# Mutating a minibinder against LPP20

The target was the LPP20 lipoprotein from Bacteroidota.

Target sequence: MKNIYYLLAATSISIATFTACGSSKPLPQGDVEIIVPCSGSNYSTNNEYVRASAMGLSTDMNIAKKKALSSARSEIATAIEAKVKILTEDYISSYQNGENDESKRRFQEMARTVVNRKLNGVRTICEQTMKSPEGNYKVYVAVELANNELLKDIVKNIQEDKTLRTDFEYEKFKKLFEEEMGKTE

Starting binder sequence: QYIIRSADEARRLAREFAREFGRGGPEEAERVYEFLLAGDLDSLLDFLYASRRRRRAFFDAYDALKRQ

Modelled complex:
């Protein structure tokens, strides 16, 4: 009974004592070097690329790789779809001529279709495999999609649509596109 | 390539991680601190790759630590 109370009290105090003991004390196993594969500023979303990173785990290396790629592609797809939805809503809300909800729906459906097609252009920019002592494989990946290629395809599809191209304001759309696609969240 | 050379650095990194992570940050940072003290880097990597929010908070925390 008393030992349990002391253990609980020691557990609660341990966090505070680590804070108090700290200055220059070495870690128990010496310096700790941490490598986070396929991550960091070189693999983050920027003004030119939407990027995502993922890890896959399996006893089979090929399965681990497929899991990692599937997860990364799913993450980048979600990010791009969310951004394009906001972009299209912002652009449509700026229409001078309140042409109607049908034109807004048509624009959004076209943009969604282009995004889905463009997700086939997602490229792998990093892949690193690690093996645990237990024999499991961890595959880390980073993937990207170029913002300028997505913009070009959306604009092409707008210009091929007789209804949408009539009032299309390229420079306004491009400005909103660049603002939204460059946001990091 | 992140290098932590002392328990004080680990504690400071955890503090910055909690700030960068936002809501729930102190509880998440405690996990980071424990993994660093134990040298359990495999668990740290699994922890970081469980969400983008964890990875972003970790990188931003380290950058903040090194600017101090």
């Amino acid at each position: 009974m008393k030992n349990i109370y002391y253990l609980l009290a020691a557990t609660s105090i341990s966090i505070a004592t680590f804070t108090a003991c700290g200055s220059s004390k070495p870690l128990p196993q010496g310096d700790v070097e941490i490598i986070v594969p396929c991550s960091g500023s070189n693999y983050s979303t920027n003004n030119e690329y939407v990027r995502a990173s993922a890890m896959g785990l399996s006893t089979d290396m090929n399965i681990a790789k497929k899991k990692a790629l599937s997860s990364a592609r799913s993450e980048i797809a979600t990010a791009i779809e969310a951004k394009v939805k906001i972009l299209t809503e912002d652009y449509i809300s700026s229409y001078q001529n309140g042409e109607n909800d049908e034109s807004k729906r048509r624009f959004q459906e076209m943009a969604r279709t282009v995004v889905n097609r463009k997700l086939n252009g997602v490229r792998t920019i990093c892949e690193q495999t690690m093996k645990s002592p237990e024999g499991n494989y961890k595959v880390y990946v980073a993937v990207e999609l170029a913002n300028n290629e997505l913009l070009k395809d959306i604009v092409k599809n707008i210009q091929e649509d007789k209804t949408l191209r009539t009032d299309f304001e390229y420079e306004k759309f491009k400005k909103l596109f660049e603002e939204e696609m460059g946001k990091t969240e | 390539q992140y290098i932590i050379r002392s328990a004080d650095e680990a504690r400071r990194l955890a503090r910055e991680f909690a700030r960068e992570f936002g809501r729930g940050g102190p509880e998440e940072a405690e996990r980071v601190y424990e993994f660093l003290l134990a040298g359990d880097l495999d668990s740290l990597l699994d922890f970081l790759y469980a969400s983008r929010r964890r990875r972003r908070a970790f990188f931003d925390a380290y950058d903040a630590l090194k600017r101090q």

All structures and outcomes here are computational predictions, and none has been checked by experiment.

## 1. Y2N, S6Y and Y49F

This candidate was computed to be highly unfavorable relative to the starting design. In that design, strand residue Y2 paired with target I34, loop residue S6 touched target S24, and Y49 in helix 3 lay against target V36, S53, A54, M55 and Y140, hydrogen bonding to S39 and the P37 backbone. The candidate had no reliable pose, and no single mutation could be blamed.

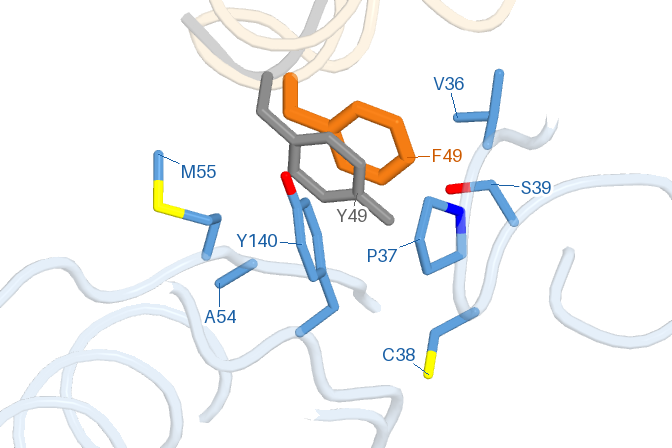
Y49F laid onto the earlier pose near target V36, P37, S39 and Y140, with the old side chain gray, the new one orange and target residues blue. Dashes in these pictures mark polar contacts in a single prediction; the text follows the consensus of the predictions, so the two can differ.

## 2. E30K, L37S and R52Y

With these mutations the modelled interaction became far weaker. In helix 2, E30 had made no lasting target contact and L37 had only grazed target L27, P28 and Q29. R52, in helix 4, had formed a salt bridge with target E75, which neutral tyrosine cannot replace. That loss may have contributed, but the candidate's placement was too uncertain to tell.

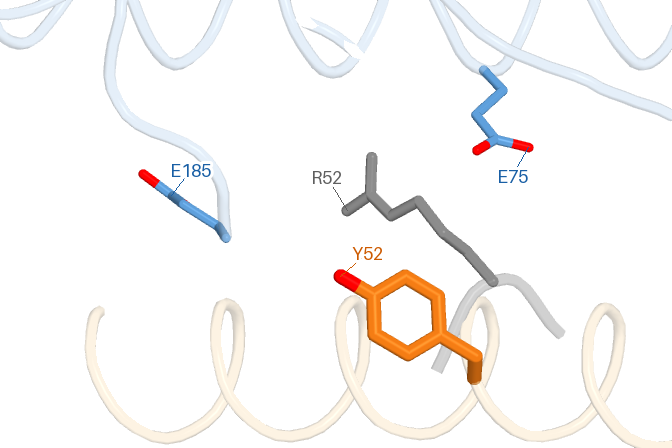
R52Y superimposed on the earlier pose, with target E75 and E185.

## 3. I4R

I4R alone was computed to be very unfavorable. The binder's I4 had rested against target L27 while its strand backbone hydrogen bonded to target V32. Arginine left no dependable pose, probably because a long, charged side chain suits these nonpolar neighbors poorly.

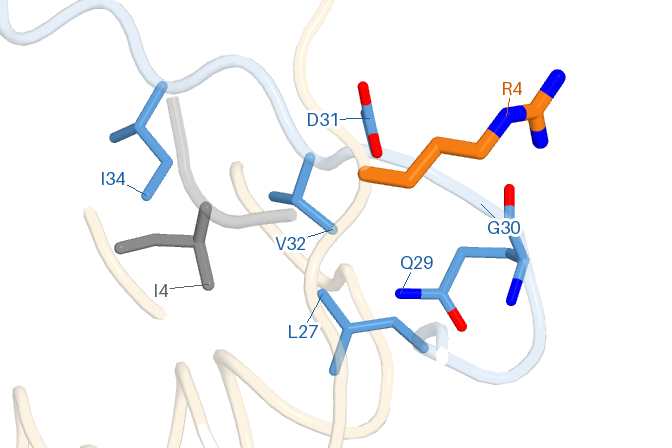
I4R overlaid on the earlier pose, near target L27, D31, V32 and I34.

## 4. A7N

The modelled interaction weakened with A7N. At this position in helix 1, asparagine kept alanine's backbone hydrogen bond to target K25 and added nothing. The contacts did not explain the decline, though a polar amide with no partner could be costly.

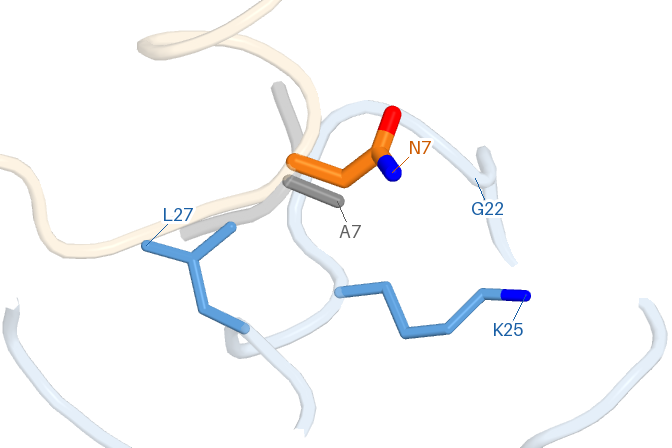
A7N beside target G22, K25 and L27.

## 5. I4M, A38L and F58Y

Together, these mutations were computed to be strongly unfavorable. The binder's I4 had contacted target L27 and V32, A38 in helix 2 had brushed target Q29, and F58 in helix 4 had leaned on target I34. Flexible methionine, bulkier leucine or tyrosine's hydroxyl could each have disturbed the fit, but no trustworthy pose emerged to distinguish them.

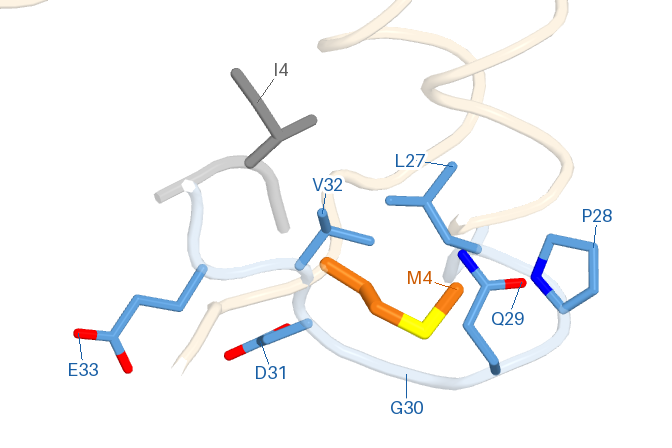
I4M placed on the earlier pose, near target L27, Q29 and V32.

## 6. D46P

D46P left the modelled interaction much weaker. The aspartate in helix 3 had formed a salt bridge with target K138. Proline removes the charge and also tends to break helices, so either effect might explain why the binder no longer found a convincing position.

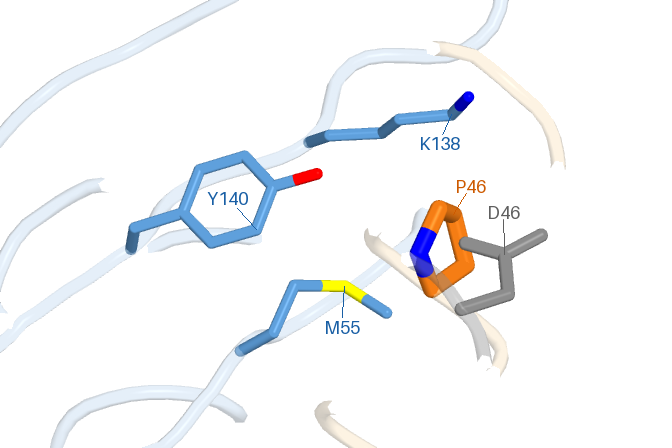
D46P with target M55, K138 and Y140.

## 7. L36V and L45V

This pair was computed to be favorable, and the candidate replaced the starting design as the best design so far. In helix 2, L36 had touched target I34 and hydrogen bonded through its backbone to target Q29, whereas valine only skimmed target V32 and I34. In helix 3, position 45 shifted its contact from target V36 and P37 to Y140. Shorter side chains may have let the helices settle better, although neither mutation was tested alone.

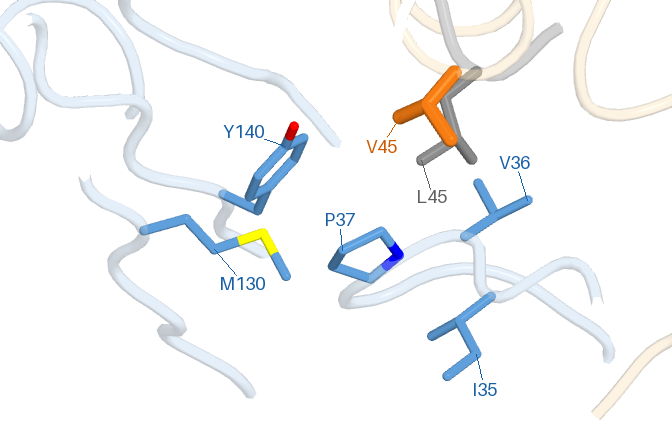
L45V among target V36, P37 and Y140.

## 8. Q1R, V45A and F58L

Against the new best design, the modelled interaction weakened sharply. The binder's terminal Q1 had been only marginally near target E33, I34 and I35, while V45 had met target Y140 and F58 target I34. Alanine and leucine offer less nonpolar surface for those contacts. This was a plausible cause, but it stayed unconfirmed with mutations combined and no reliable pose.

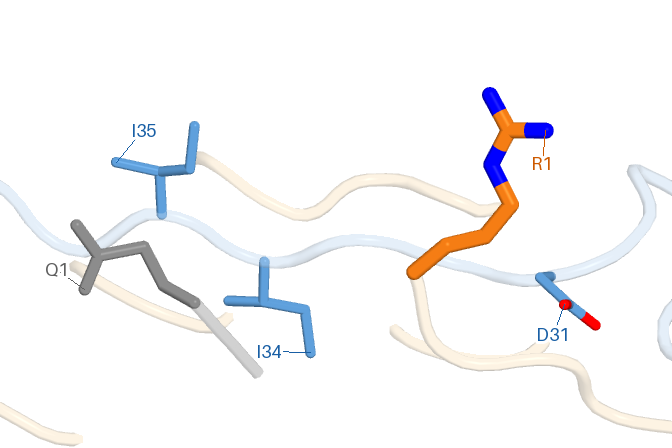
Q1R laid onto the earlier pose, with target D31, I34 and I35.

## 9. R56Q

R56Q was computed to be roughly neutral and was not kept. The arginine in helix 4 had lain against target E185, which glutamine hardly reached. That contact with the target's last residue apparently contributed little.

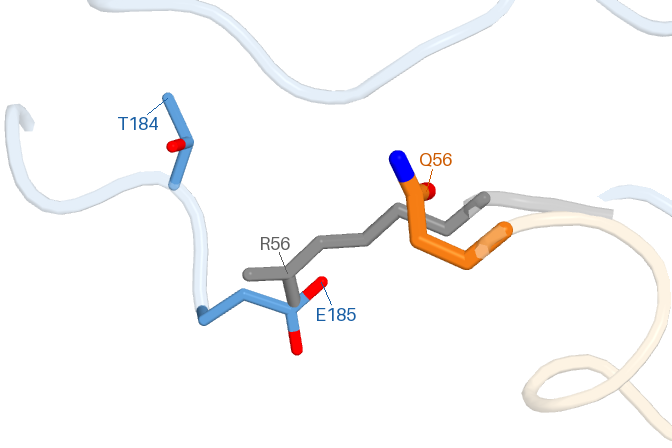
R56Q next to target T184 and E185.

## 10. A7L

The modelled interaction grew stronger with A7L, which joined L36V and L45V in the best design so far. Leucine preserved the backbone hydrogen bond to target K25 and added side-chain contact with target K25 and L27. Elsewhere, binder R52 gained a salt bridge to target E185. Since similarly sized asparagine had done worse than alanine, the benefit probably came from nonpolar surface, which suits a neighboring leucine and the hydrocarbon stem of lysine.

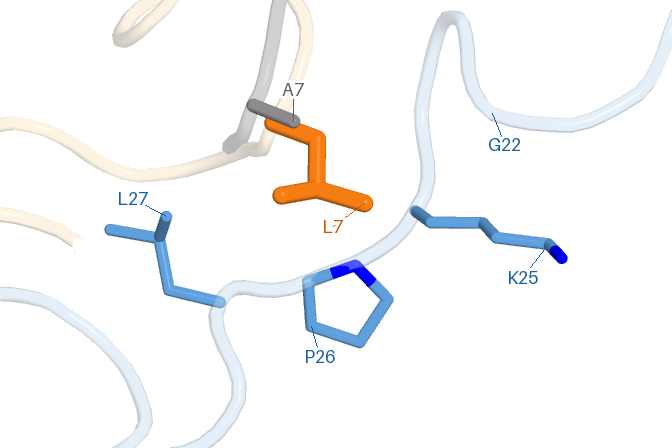
A7L alongside target K25, P26 and L27.

## 11. R5P, L41K and R52G

These mutations were computed to be markedly unfavorable. Proline in the binder's loop gave up R5's salt bridge to target D31, and glycine in helix 4 lost R52's bridges to target E75 and E185. In helix 3, L41 had rested on target V32, but lysine instead touched target E33 and hydrogen bonded to its backbone.

Binder I3 gained contact with target D31, and binder V45 with target V36, while I4 came away from target L27 and F58 from target I34. The new contacts apparently could not offset the lost charge pairs and nonpolar packing, though each mutation's share was unknown.

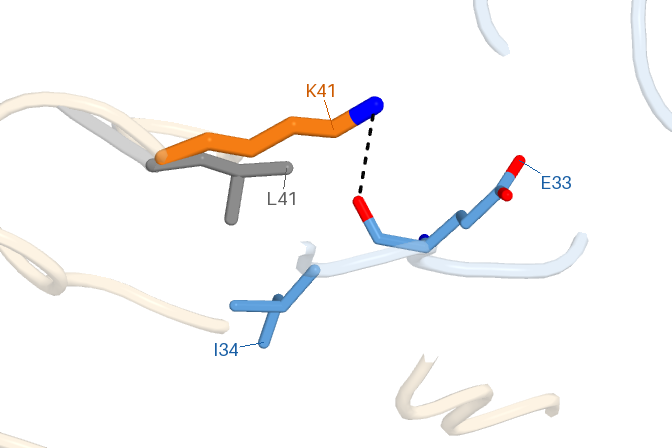
L41K near target E33 and I34, with the old binder laid onto the new pose.

## 12. Y49V

With Y49V, the modelled interaction became far weaker, and no credible pose remained. Tyrosine had reached from helix 3 across target V36, S53, A54, M55 and Y140. Valine was probably too short to cover that surface, and it had no hydroxyl to offer target S39 or the P37 backbone.

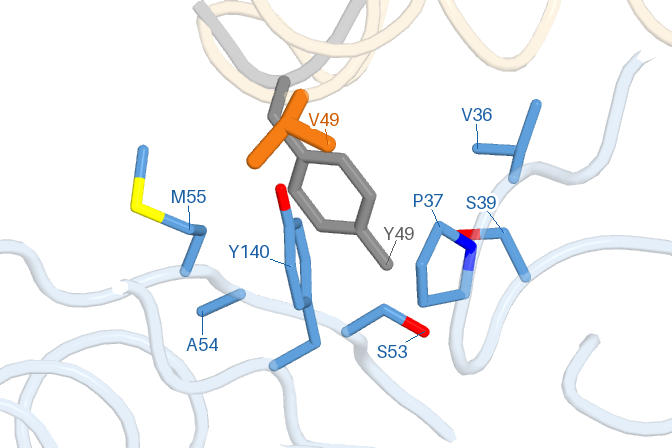
Y49V superimposed on the earlier pose, among target V36, P37, S39, M55 and Y140.

## 13. R56Q and D60R

The modelled interaction was essentially unchanged, so the best design so far stood. In helix 4, position 56 lost its faint contact with target E185, while the previously unengaged position 60 just reached target T184 and E185. Binder I3 also picked up contact with target E33. Moving a positive charge along this helix seemed to matter little.

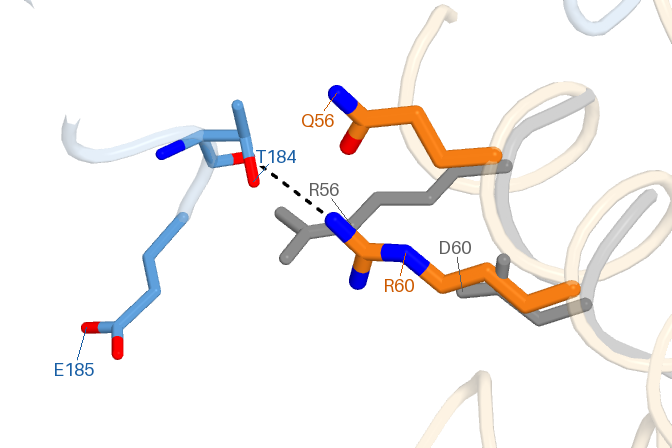
R56Q and D60R near target T184 and E185.

## 14. I4V, L7A and V36L

This combination was computed to be very unfavorable and gave no dependable pose. I4V shortened the strand side chain that met target L27, and L7A removed the helix 1 side chain lying on target K25 and L27. V36L restored leucine where valine had grazed target L27, V32 and I34. Thinner coverage of target L27 was a possible cause, but the effects could not be separated.

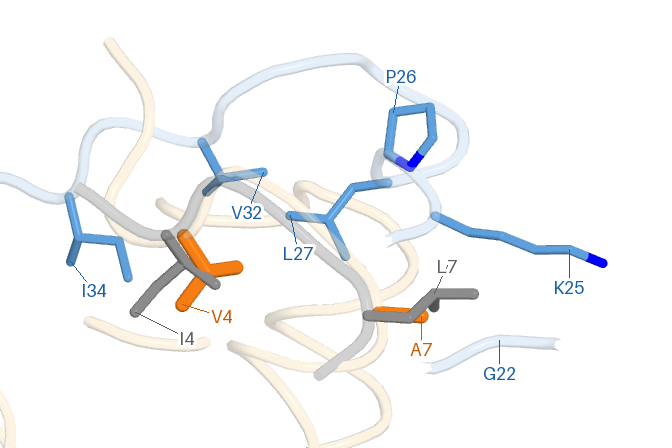
I4V and L7A overlaid on the earlier pose, with target K25, L27, V32 and I34.

## 15. Y2H, I3T and R56K

The modelled interaction strengthened, and all of these mutations were carried into the best design so far. On the binder's strand, H2 kept tyrosine's backbone hydrogen bond and side-chain contact with target I34 but no longer reached target V36. T3, like isoleucine, only brushed target D31, V32 and E33. K56 lost arginine's slight contact with target E185.

Elsewhere, binder V45 gained contact with target P37, and R52 lost its bridge to target E185. These shifts did not clearly explain the gain or single out a mutation.

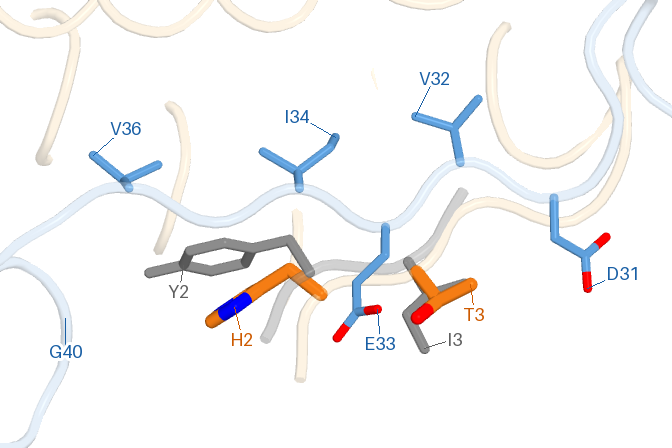
Y2H and I3T beside target D31, V32, E33, I34 and V36.

## 16. Y49F

On its own, Y49F was computed to be highly unfavorable. The ring in helix 3 still lay against target V36, S53, A54, M55 and Y140, and also against P37, while binder T3 gained contact with target D31. However, the hydrogen bonds to target S39 and the P37 backbone vanished. Because phenylalanine differs from tyrosine only by the hydroxyl, those bonds were probably central, and their loss may also have hurt candidates 1 and 12.

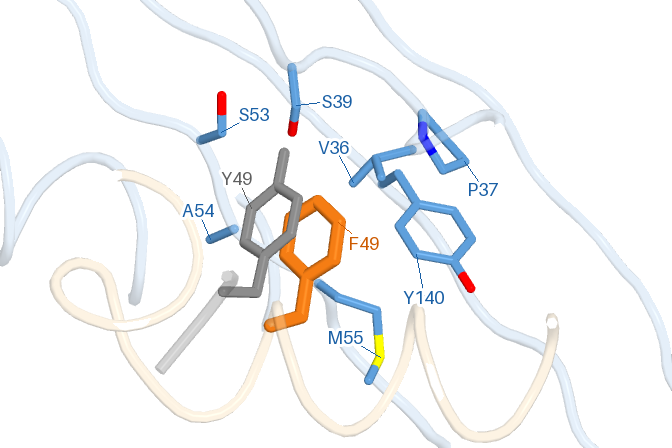
Y49F surrounded by target V36, P37, S39, M55 and Y140.

## The resulting design and what the predictions favor

Candidate 15 was the best overall, carrying Y2H, I3T, A7L, L36V, L45V and R56K. Its modelled interaction was far stronger than the starting design's, and its interface was predicted with confidence.

Final binder sequence: QHTIRSLDEARRLAREFAREFGRGGPEEAERVYEFVLAGDLDSLVDFLYASRRRRKAFFDAYDALKRQ

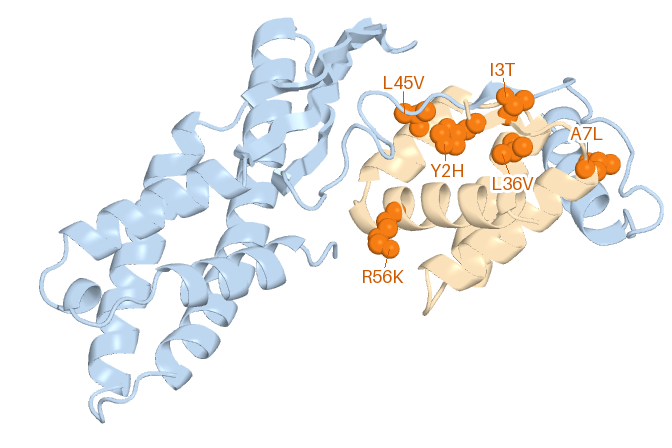
The whole final complex, with the target pale blue, the binder pale orange and side chains that differ from the start as orange spheres.

The predictions favored tyrosine at binder position 49, with a ring to cover the surface around target V36, M55 and Y140 and a hydroxyl to reach S39 and the P37 backbone. They also favored a binder strand paired with target V32 and I34, with isoleucine at position 4 against target L27. Nonpolar leucine suited position 7, which in the final model met target K25 and F18.

Around this core, the best model placed binder L41 on target V32, L44 and F58 on target I34, V45 on target P37 and Y140, and F59 on target V36, S39 and G40. Binder R5, D46 and R52 paired with the opposite charges of target D31, K138 and E75, and binder R55 bonded to the target S53 backbone. These roles were less certain, since most were never tested singly. Positions 56 and 60 appeared tolerant of change.

The clearest things to avoid, according to the predictions, were removing the hydroxyl or ring at binder position 49, arginine at 4, proline at 46 and, less severely, asparagine at 7.